# Shaping a minibinder to fit shikimate kinase

The site on this Flavobacteriales shikimate kinase poses a mixed chemical problem. Aromatic and aliphatic side chains lie among lysines, arginines and acids, while nearby loops expose backbone groups that can form hydrogen bonds. A binder has to cover the greasy surfaces without stranding polar groups away from water.

Target sequence: MKIVLVGYMGSGKTTVGKELSKYLGFRFLDLDAYIEEKTGMKIAAIFKEKGELFFRKLEHQYLSEVLEKNSEIILSTGGGTPCYSGNMEVISRLTENVFYLRVSIPELVKRLSKEKEHRPLIAHIEEADLPEFFGKHLFERSPFYSLAAHTIASDGAPQDIALKIKSLLR

Starting design, a helical minibinder of 74 residues: MLEGLSIEERVAKIAERFRRDPSLMGLVLFGEPDLSGLSPEQAAFVREAQAFVKEHDNSPEVDYLYSMWREYMA

In silico complex, binder last:
């Protein structure tokens, strides 16, 4: 059984995925971390030295490899992964257990404002302006996330969300 | 636009523009040569910001801009 978690930054893919790993005993893997481990390069360095097209090809190859080589896995993708290279089609062909972790804009603001100083992208955006920033970015990405077989409200506790996912596995 | 500013001030202006117009991040950071799809103002900004990034490659200021891009794209 292969489980894939997709969603925006701050949706809790890692925390929910690790809780689900505890309940199922499956390996948890983060695709971006896997790419960095296998290449020995930070993702930003891959883009800088080899370009965006190269990274997206590499992302597609490792996504396919991870899902094909592992019979039991919980995979968290990058926020951009579903949006490129036909990756959602690849994921949906290999498993029915694809979960979009959807977090409301107010909850994203709440979660990410606590870490704002450590996030260069949003560090200098006033909290009152964060809803518009996230809303514009999600407008571009949510059509891809919504291709997932399941959409799960992820505003709650990771443990409760993981139990909900477990109840929907096929 | 960036002329006469300190390195820190130039990074701040580039970062602010990236937040307003995220589609420009990749064009600047990865040196996109084809800017024909941009307005004249956008193209002028991108060319100036590309020159700054190239001049200050491997600086903490440019690394900050790459970190912004990673958070947005990855």
């Amino acid at each position: 059984m292969k489980i894939v978690l997709v969603g925006y930054m701050g949706s809790g893919k890692t925390t929910v995925g690790k809780e689900l790993s505890k309940y199922l005993g499956f390996r948890f893997l983060d695709l971006d971390a896997y790419i960095e481990e296998k290449t020995g390069m930070k993702i930003a360095a891959i883009f800088k030295e080899k370009g965006e097209l190269f990274f997206r090809k590499l992302e597609h190859q490792y996504l396919s490899e991870v899902l094909e080589k592992n019979s039991e896995i919980i995979l968290s993708t990058g926020g951009g992964t579903p949006c490129y290279s036909g990756n959602m089609e690849v994921i949906s062909r290999l498993t029915e257990n694809v979960f979009y972790l959807r977090v409301s804009i107010p909850e994203l603001v709440k979660r990410l404002s606590k870490e704002k100083e450590h996030r260069p992208l949003i560090a200098h955006i006033e909290e009152a302006d964060l809803p518009e920033f996230f809303g514009k970015h999600l407008f571009e990405r949510s059509p891809f996330y919504s291709l997932a077989a399941h959409t799960i409200a992820s505003d709650g506790a990771p443990q409760d969300i993981a139990l909900k996912i477990k109840s929907l596995l096929r | 636009m960036l002329e006469g500013l300190s390195i820190e001030e130039r990074v701040a202006k580039i970062a602010e523009r990236f937040r307003r117009d995220p589609s420009l991040m990749g064009l600047v950071l990865f040196g996109e040569p084809d800017l024909s799809g941009l307005s004249p103002e956008q193209a002028a900004f991108v060319r100036e910001a590309q020159a700054f990034v190239k001049e200050h490659d491997n600086s903490p200021e440019v690394d900050y801009l790459y970190s912004m891009w990673r958070e947005y794209m990855a």

All structures and outcomes here are computed, and none has been checked by experiment. Each variant is built on the current lead, initially the starting design, and compared with it. Mutations always refer to the binder.

## 1. Y72→H

Binder Y72, in helix 4, rests against target L121, F133 and H137 and hydrogen-bonds to target E140, while its backbone bonds to target H137 and R141. Histidine here is predicted to weaken binding greatly. The variant cannot be placed reliably on the target. Its smaller ring may be unable both to cover the hydrophobic patch and to reach the acid.

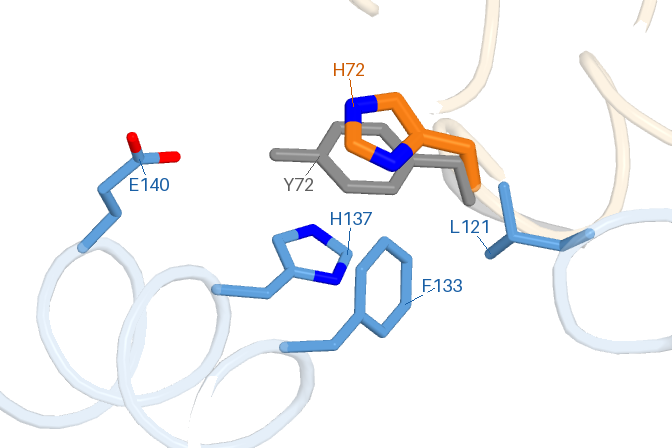
Y72→H is shown near target L121, F133, H137 and E140, with the old side chain gray, the new one orange and target residues blue. The close-ups each come from a single predicted structure, whose polar contacts are dashed; some don't hold up in repeat predictions, and the text doesn't count them.

## 2. Y66→E

Binder Y66, also in helix 4, lies against target K48. With glutamate in its place, the variant ranks lower, and its position on the target is uncertain. An acid could in principle pair with lysine, but a broad ring along the lysine's hydrocarbon stem may be worth more here.

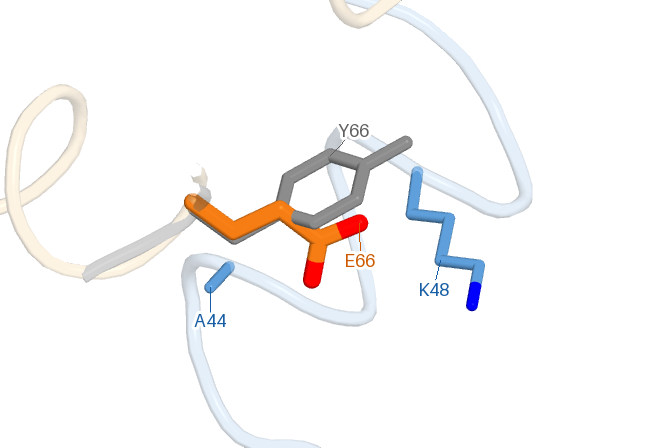
Y66→E is shown beside target A44 and K48, with the variant overlaid on the current lead's pose.

## 3. E71→L

From helix 4, binder E71 nestles against the target loop at R119, P120 and L121 and hydrogen-bonds to the L121 backbone. Leucine is expected to hurt badly. No dependable complex emerges, but a plausible cause is that a hydrocarbon side chain offers nothing to the loop's polar groups.

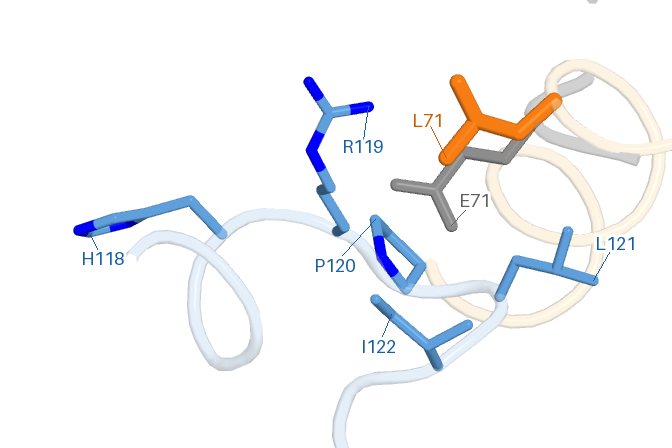
E71→L is shown with target H118, R119, P120, L121 and I122.

## 4. M68→V

Binder M68, in helix 4, makes nonpolar contact with target P120 and L121. The change to valine is predicted to diminish binding. Its new contacts cannot be read with confidence. Valine is shorter and branches close to the backbone, so it may fail to follow the loop's surface as flexible methionine does.

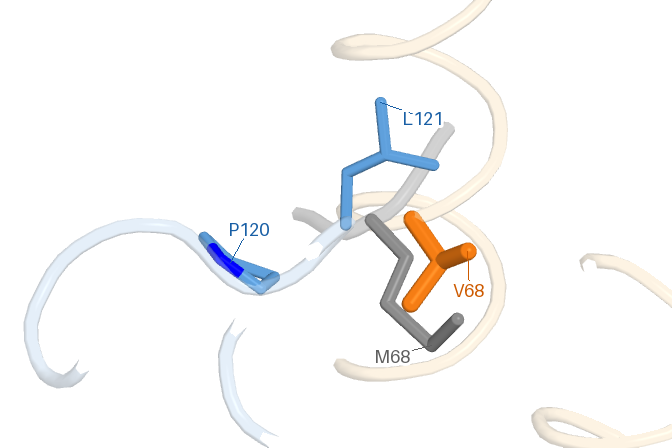
M68→V is shown next to target P120 and L121.

## 5. Y72→S

Serine keeps a hydroxyl but removes the ring that meets target L121, F133 and H137. This variant ranks below the current lead and has no well-defined placement. Presumably so short a side chain leaves the patch uncovered and holds its hydroxyl too far from target E140.

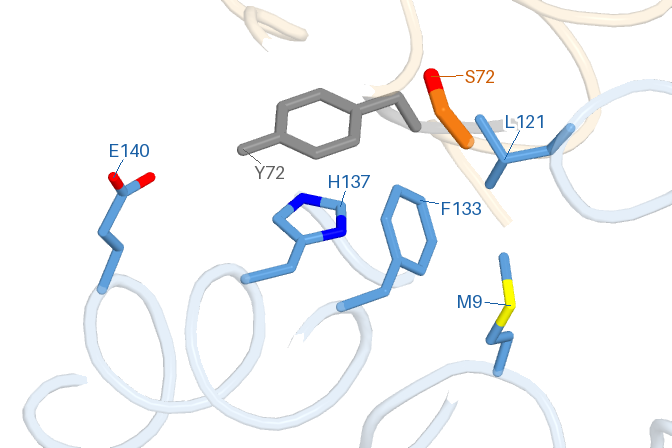
Y72→S is shown among target M9, L121, F133, H137 and E140.

## 6. E71→Q + A74→K

Glutamine removes the charge from binder E71 beside target R119, P120 and L121. Lysine replaces the terminal A74, whose backbone hydrogen-bonds to that of target G79 and G80. Together they are predicted to weaken binding sharply, and the complex is left unresolved. Both shift the binder toward positive charge near target arginines, which may be unfavorable, but their effects cannot be separated.

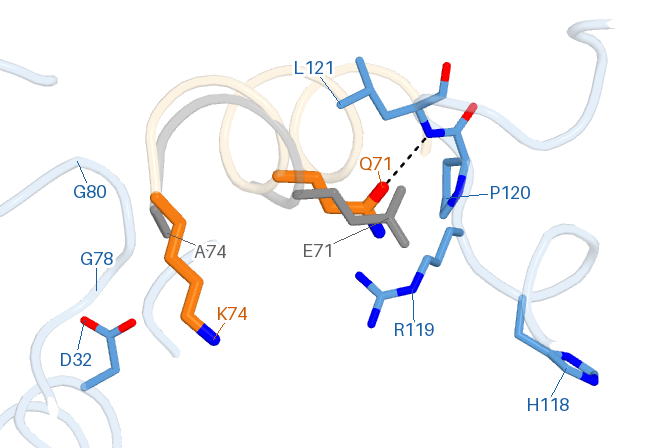
E71→Q + A74→K is shown with target D32, G78, G80 and the loop from H118 to L121.

## 7. M68→Y

Tyrosine puts an aromatic ring where binder M68 touches target P120 and L121. The mutation is expected to hurt, and it yields no trustworthy binding geometry. Since smaller valine and bulkier tyrosine both lose ground, the position seems to reward methionine's slender, adaptable shape.

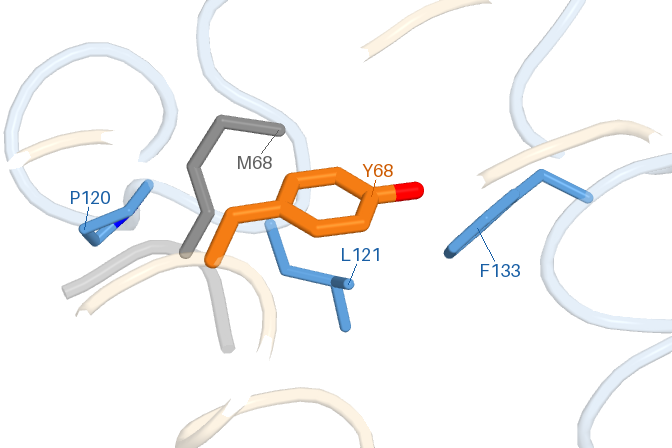
M68→Y is shown near target P120, L121 and F133.

## 8. F30→L + A74→M

Binder F30, in helix 2, leans on target F47, and binder A74 bonds through its backbone to target G79 and G80. The double variant ranks about level with the current lead, so neither mutation is carried forward.

Binder L30 only grazes target G51 and E52. Binder M74 keeps the backbone bonds and reaches target D32, I43, F47 and F55. Nearby, binder M73 gains contact with target F47 and E52, while binder R70 loses its salt bridge to target E36. Gains at the tail may offset losses elsewhere, a reminder that added contact need not raise the ranking.

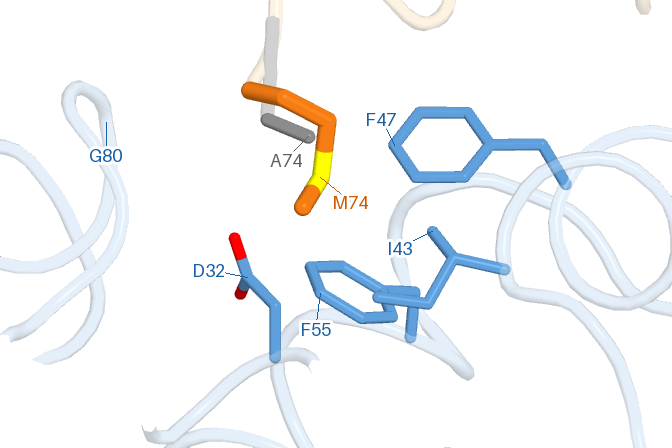
A74→M is shown among target D32, I43, F47, F55 and G80.

## 9. D57→W + Y66→Q

Both original residues engage target K48: D57 forms a salt bridge from a binder loop, and Y66 lies alongside the lysine. Replacing the pair is predicted to diminish binding severely. No credible arrangement is found, possibly because the lysine loses its charge partner and its aromatic cover at once. The share owed to each mutation is unknown.

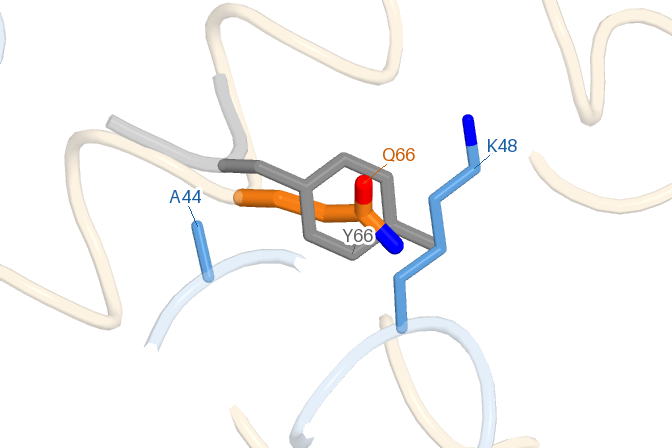
Y66→Q is shown beside target A44 and K48.

## 10. D57→L

Here binder D57, the salt-bridge partner of target K48, changes alone. The leucine variant ranks far lower, and its contacts remain uncertain. Losing a polar partner for the lysine is one likely cost. A hydrophobic residue might also reshape the binder loop, and either explanation could apply to tryptophan too.

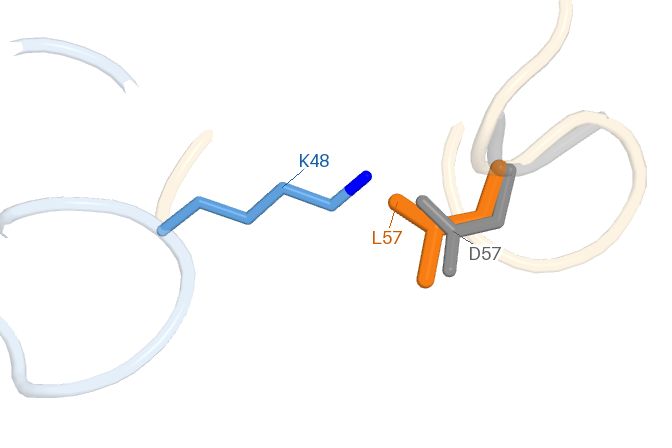
D57→L is shown next to target K48, with the variant overlaid on the current lead's pose.

## 11. Y66→F + Y72→G

Binder Y66, next to target K48, loses only its hydroxyl. Binder Y72 loses the whole side chain that reaches target L121, F133, H137 and E140. The combination is expected to hurt greatly, and it gives no reliable picture of the interface. Glycine is the likelier culprit, since it removes the ring and tends to loosen helices, but neither mutation is tested alone.

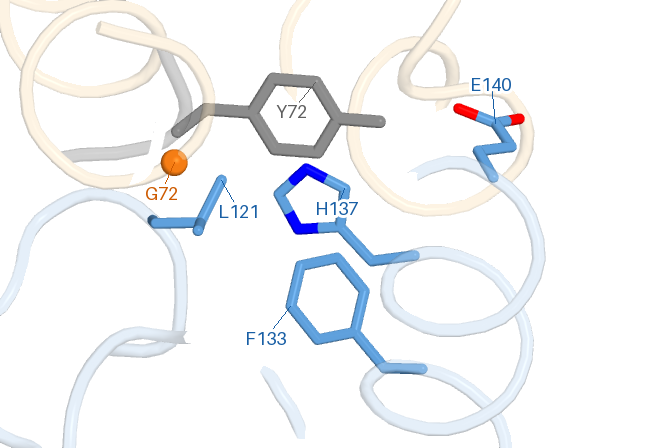
Y72→G is shown with target L121, F133, H137 and E140.

## 12. Y72→N

Asparagine offers a short amide where binder Y72 spans target L121, F133 and H137 and bonds to E140. Binding is predicted to weaken, with no clear placement for the variant. Every replacement so far is consistent with a need for tyrosine's ring and far-reaching hydroxyl. The contacts do not explain why histidine fares worse than serine or asparagine.

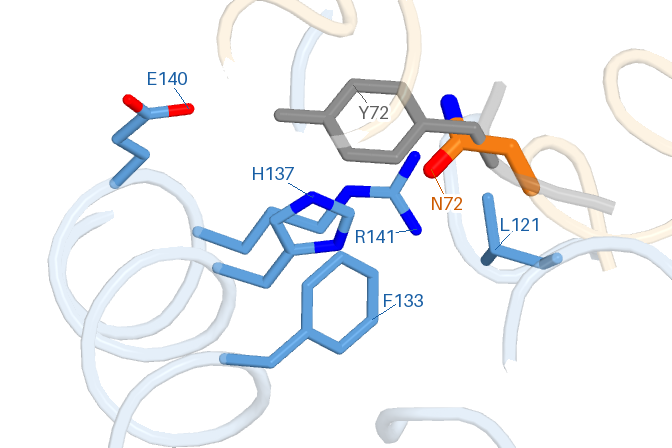
Y72→N is shown near target L121, F133, H137, E140 and R141.

## 13. S67→E

Binder S67, in helix 4, only brushes target P120. Glutamate is predicted to boost binding greatly, and this variant becomes the current lead.

Binder E67 now sits against target P120. Elsewhere, binder R70 loses its salt bridge to target E36, and binder A74 its backbone bond to target G79. The longer side chain probably helps by covering the proline. Glutamate also favors helices more than serine does and may suit the positive charge of nearby target R119, although E67 shows no salt bridge.

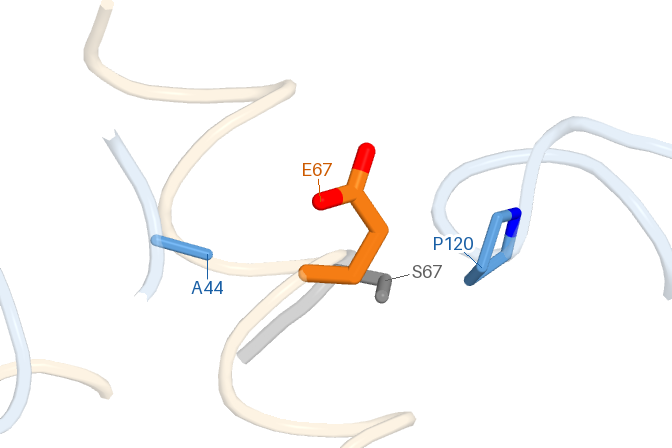
S67→E is shown with target A44 and P120.

## 14. F30→E + S59→D

In the current lead, which carries E67, binder F30 contacts target K50 and G51. Binder S59 sits in a loop with no lasting target contact. The pair of acids is predicted to strengthen binding, and both join E67 in the new current lead.

Binder E30 hydrogen-bonds to the backbone of target E52, while D59 still has no regular partner on the target. Binder R19 gains contact with target L121, and binder A74 with target F55. Binder D57 trades its salt bridge with target K48 for a hydrogen bond from its own backbone. The E30 bond may explain the gain, but D59 could act indirectly through its loop, so the credit belongs to the pair.

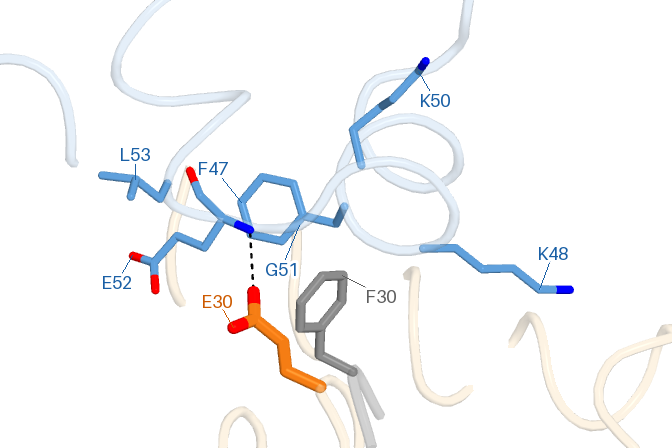
F30→E is shown near target F47, K48, K50, G51, E52 and L53.

## 15. E71→T

Binder E71 now rests against target R119 and L121, forming a salt bridge with the arginine and a hydrogen bond to the leucine's backbone. With threonine, the variant ranks far below the current lead and is set aside. Its binding geometry is undetermined. Like leucine and glutamine, threonine lacks a negative charge, which suggests that this loop favors a carboxylate with glutamate's reach.

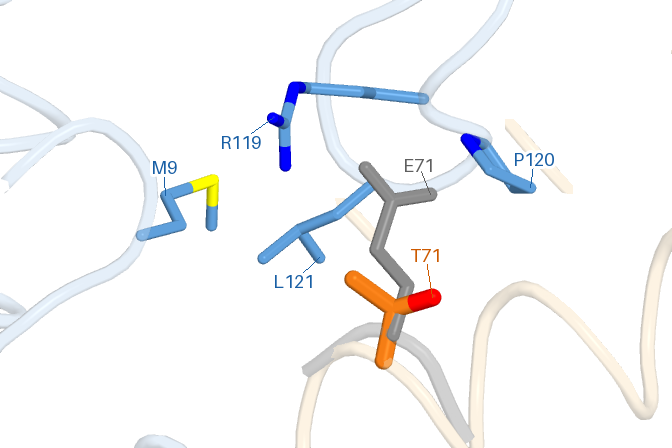
E71→T is shown beside target M9, R119, P120 and L121.

## What this target wants from a binder

The best design overall is variant 14, carrying F30→E + S59→D + S67→E. It ranks far above the start, and its interface is predicted with confidence.

Final sequence: MLEGLSIEERVAKIAERFRRDPSLMGLVLEGEPDLSGLSPEQAAFVREAQAFVKEHDNDPEVDYLYEMWREYMA

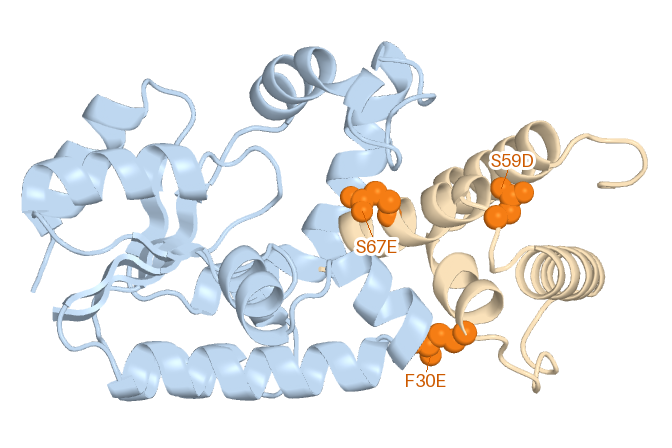
The whole final complex is shown with the target pale blue, the binder pale orange and the side chains from F30→E + S59→D + S67→E as orange spheres.

The predictions favor an interface carried by binder helix 4. Against the target loop from R119 to L121, they prefer glutamate at 67 to cover P120, flexible methionine at 68, and glutamate at 71 to engage both arginine and backbone. Tyrosine at 72 links the target's hydrophobic patch to E140. Around target K48, they favor keeping binder Y66 and D57, joined in the final model by a salt bridge from binder D63.

Acids at binder positions 30 and 59 are favored as a pair. The tail bonds through its backbone to target R56, R141, G79 and G80, and methionine at 74 is tolerated, at least alongside L30. Binder R19, Y64, W69, R70 and M73 also make contact, but their preferences are untested.

The changes to avoid, by these predictions, are shrinking Y72, removing the charge at 71, making 57 hydrophobic, trading the ring at 66 for an acid, and putting valine or tyrosine at 68.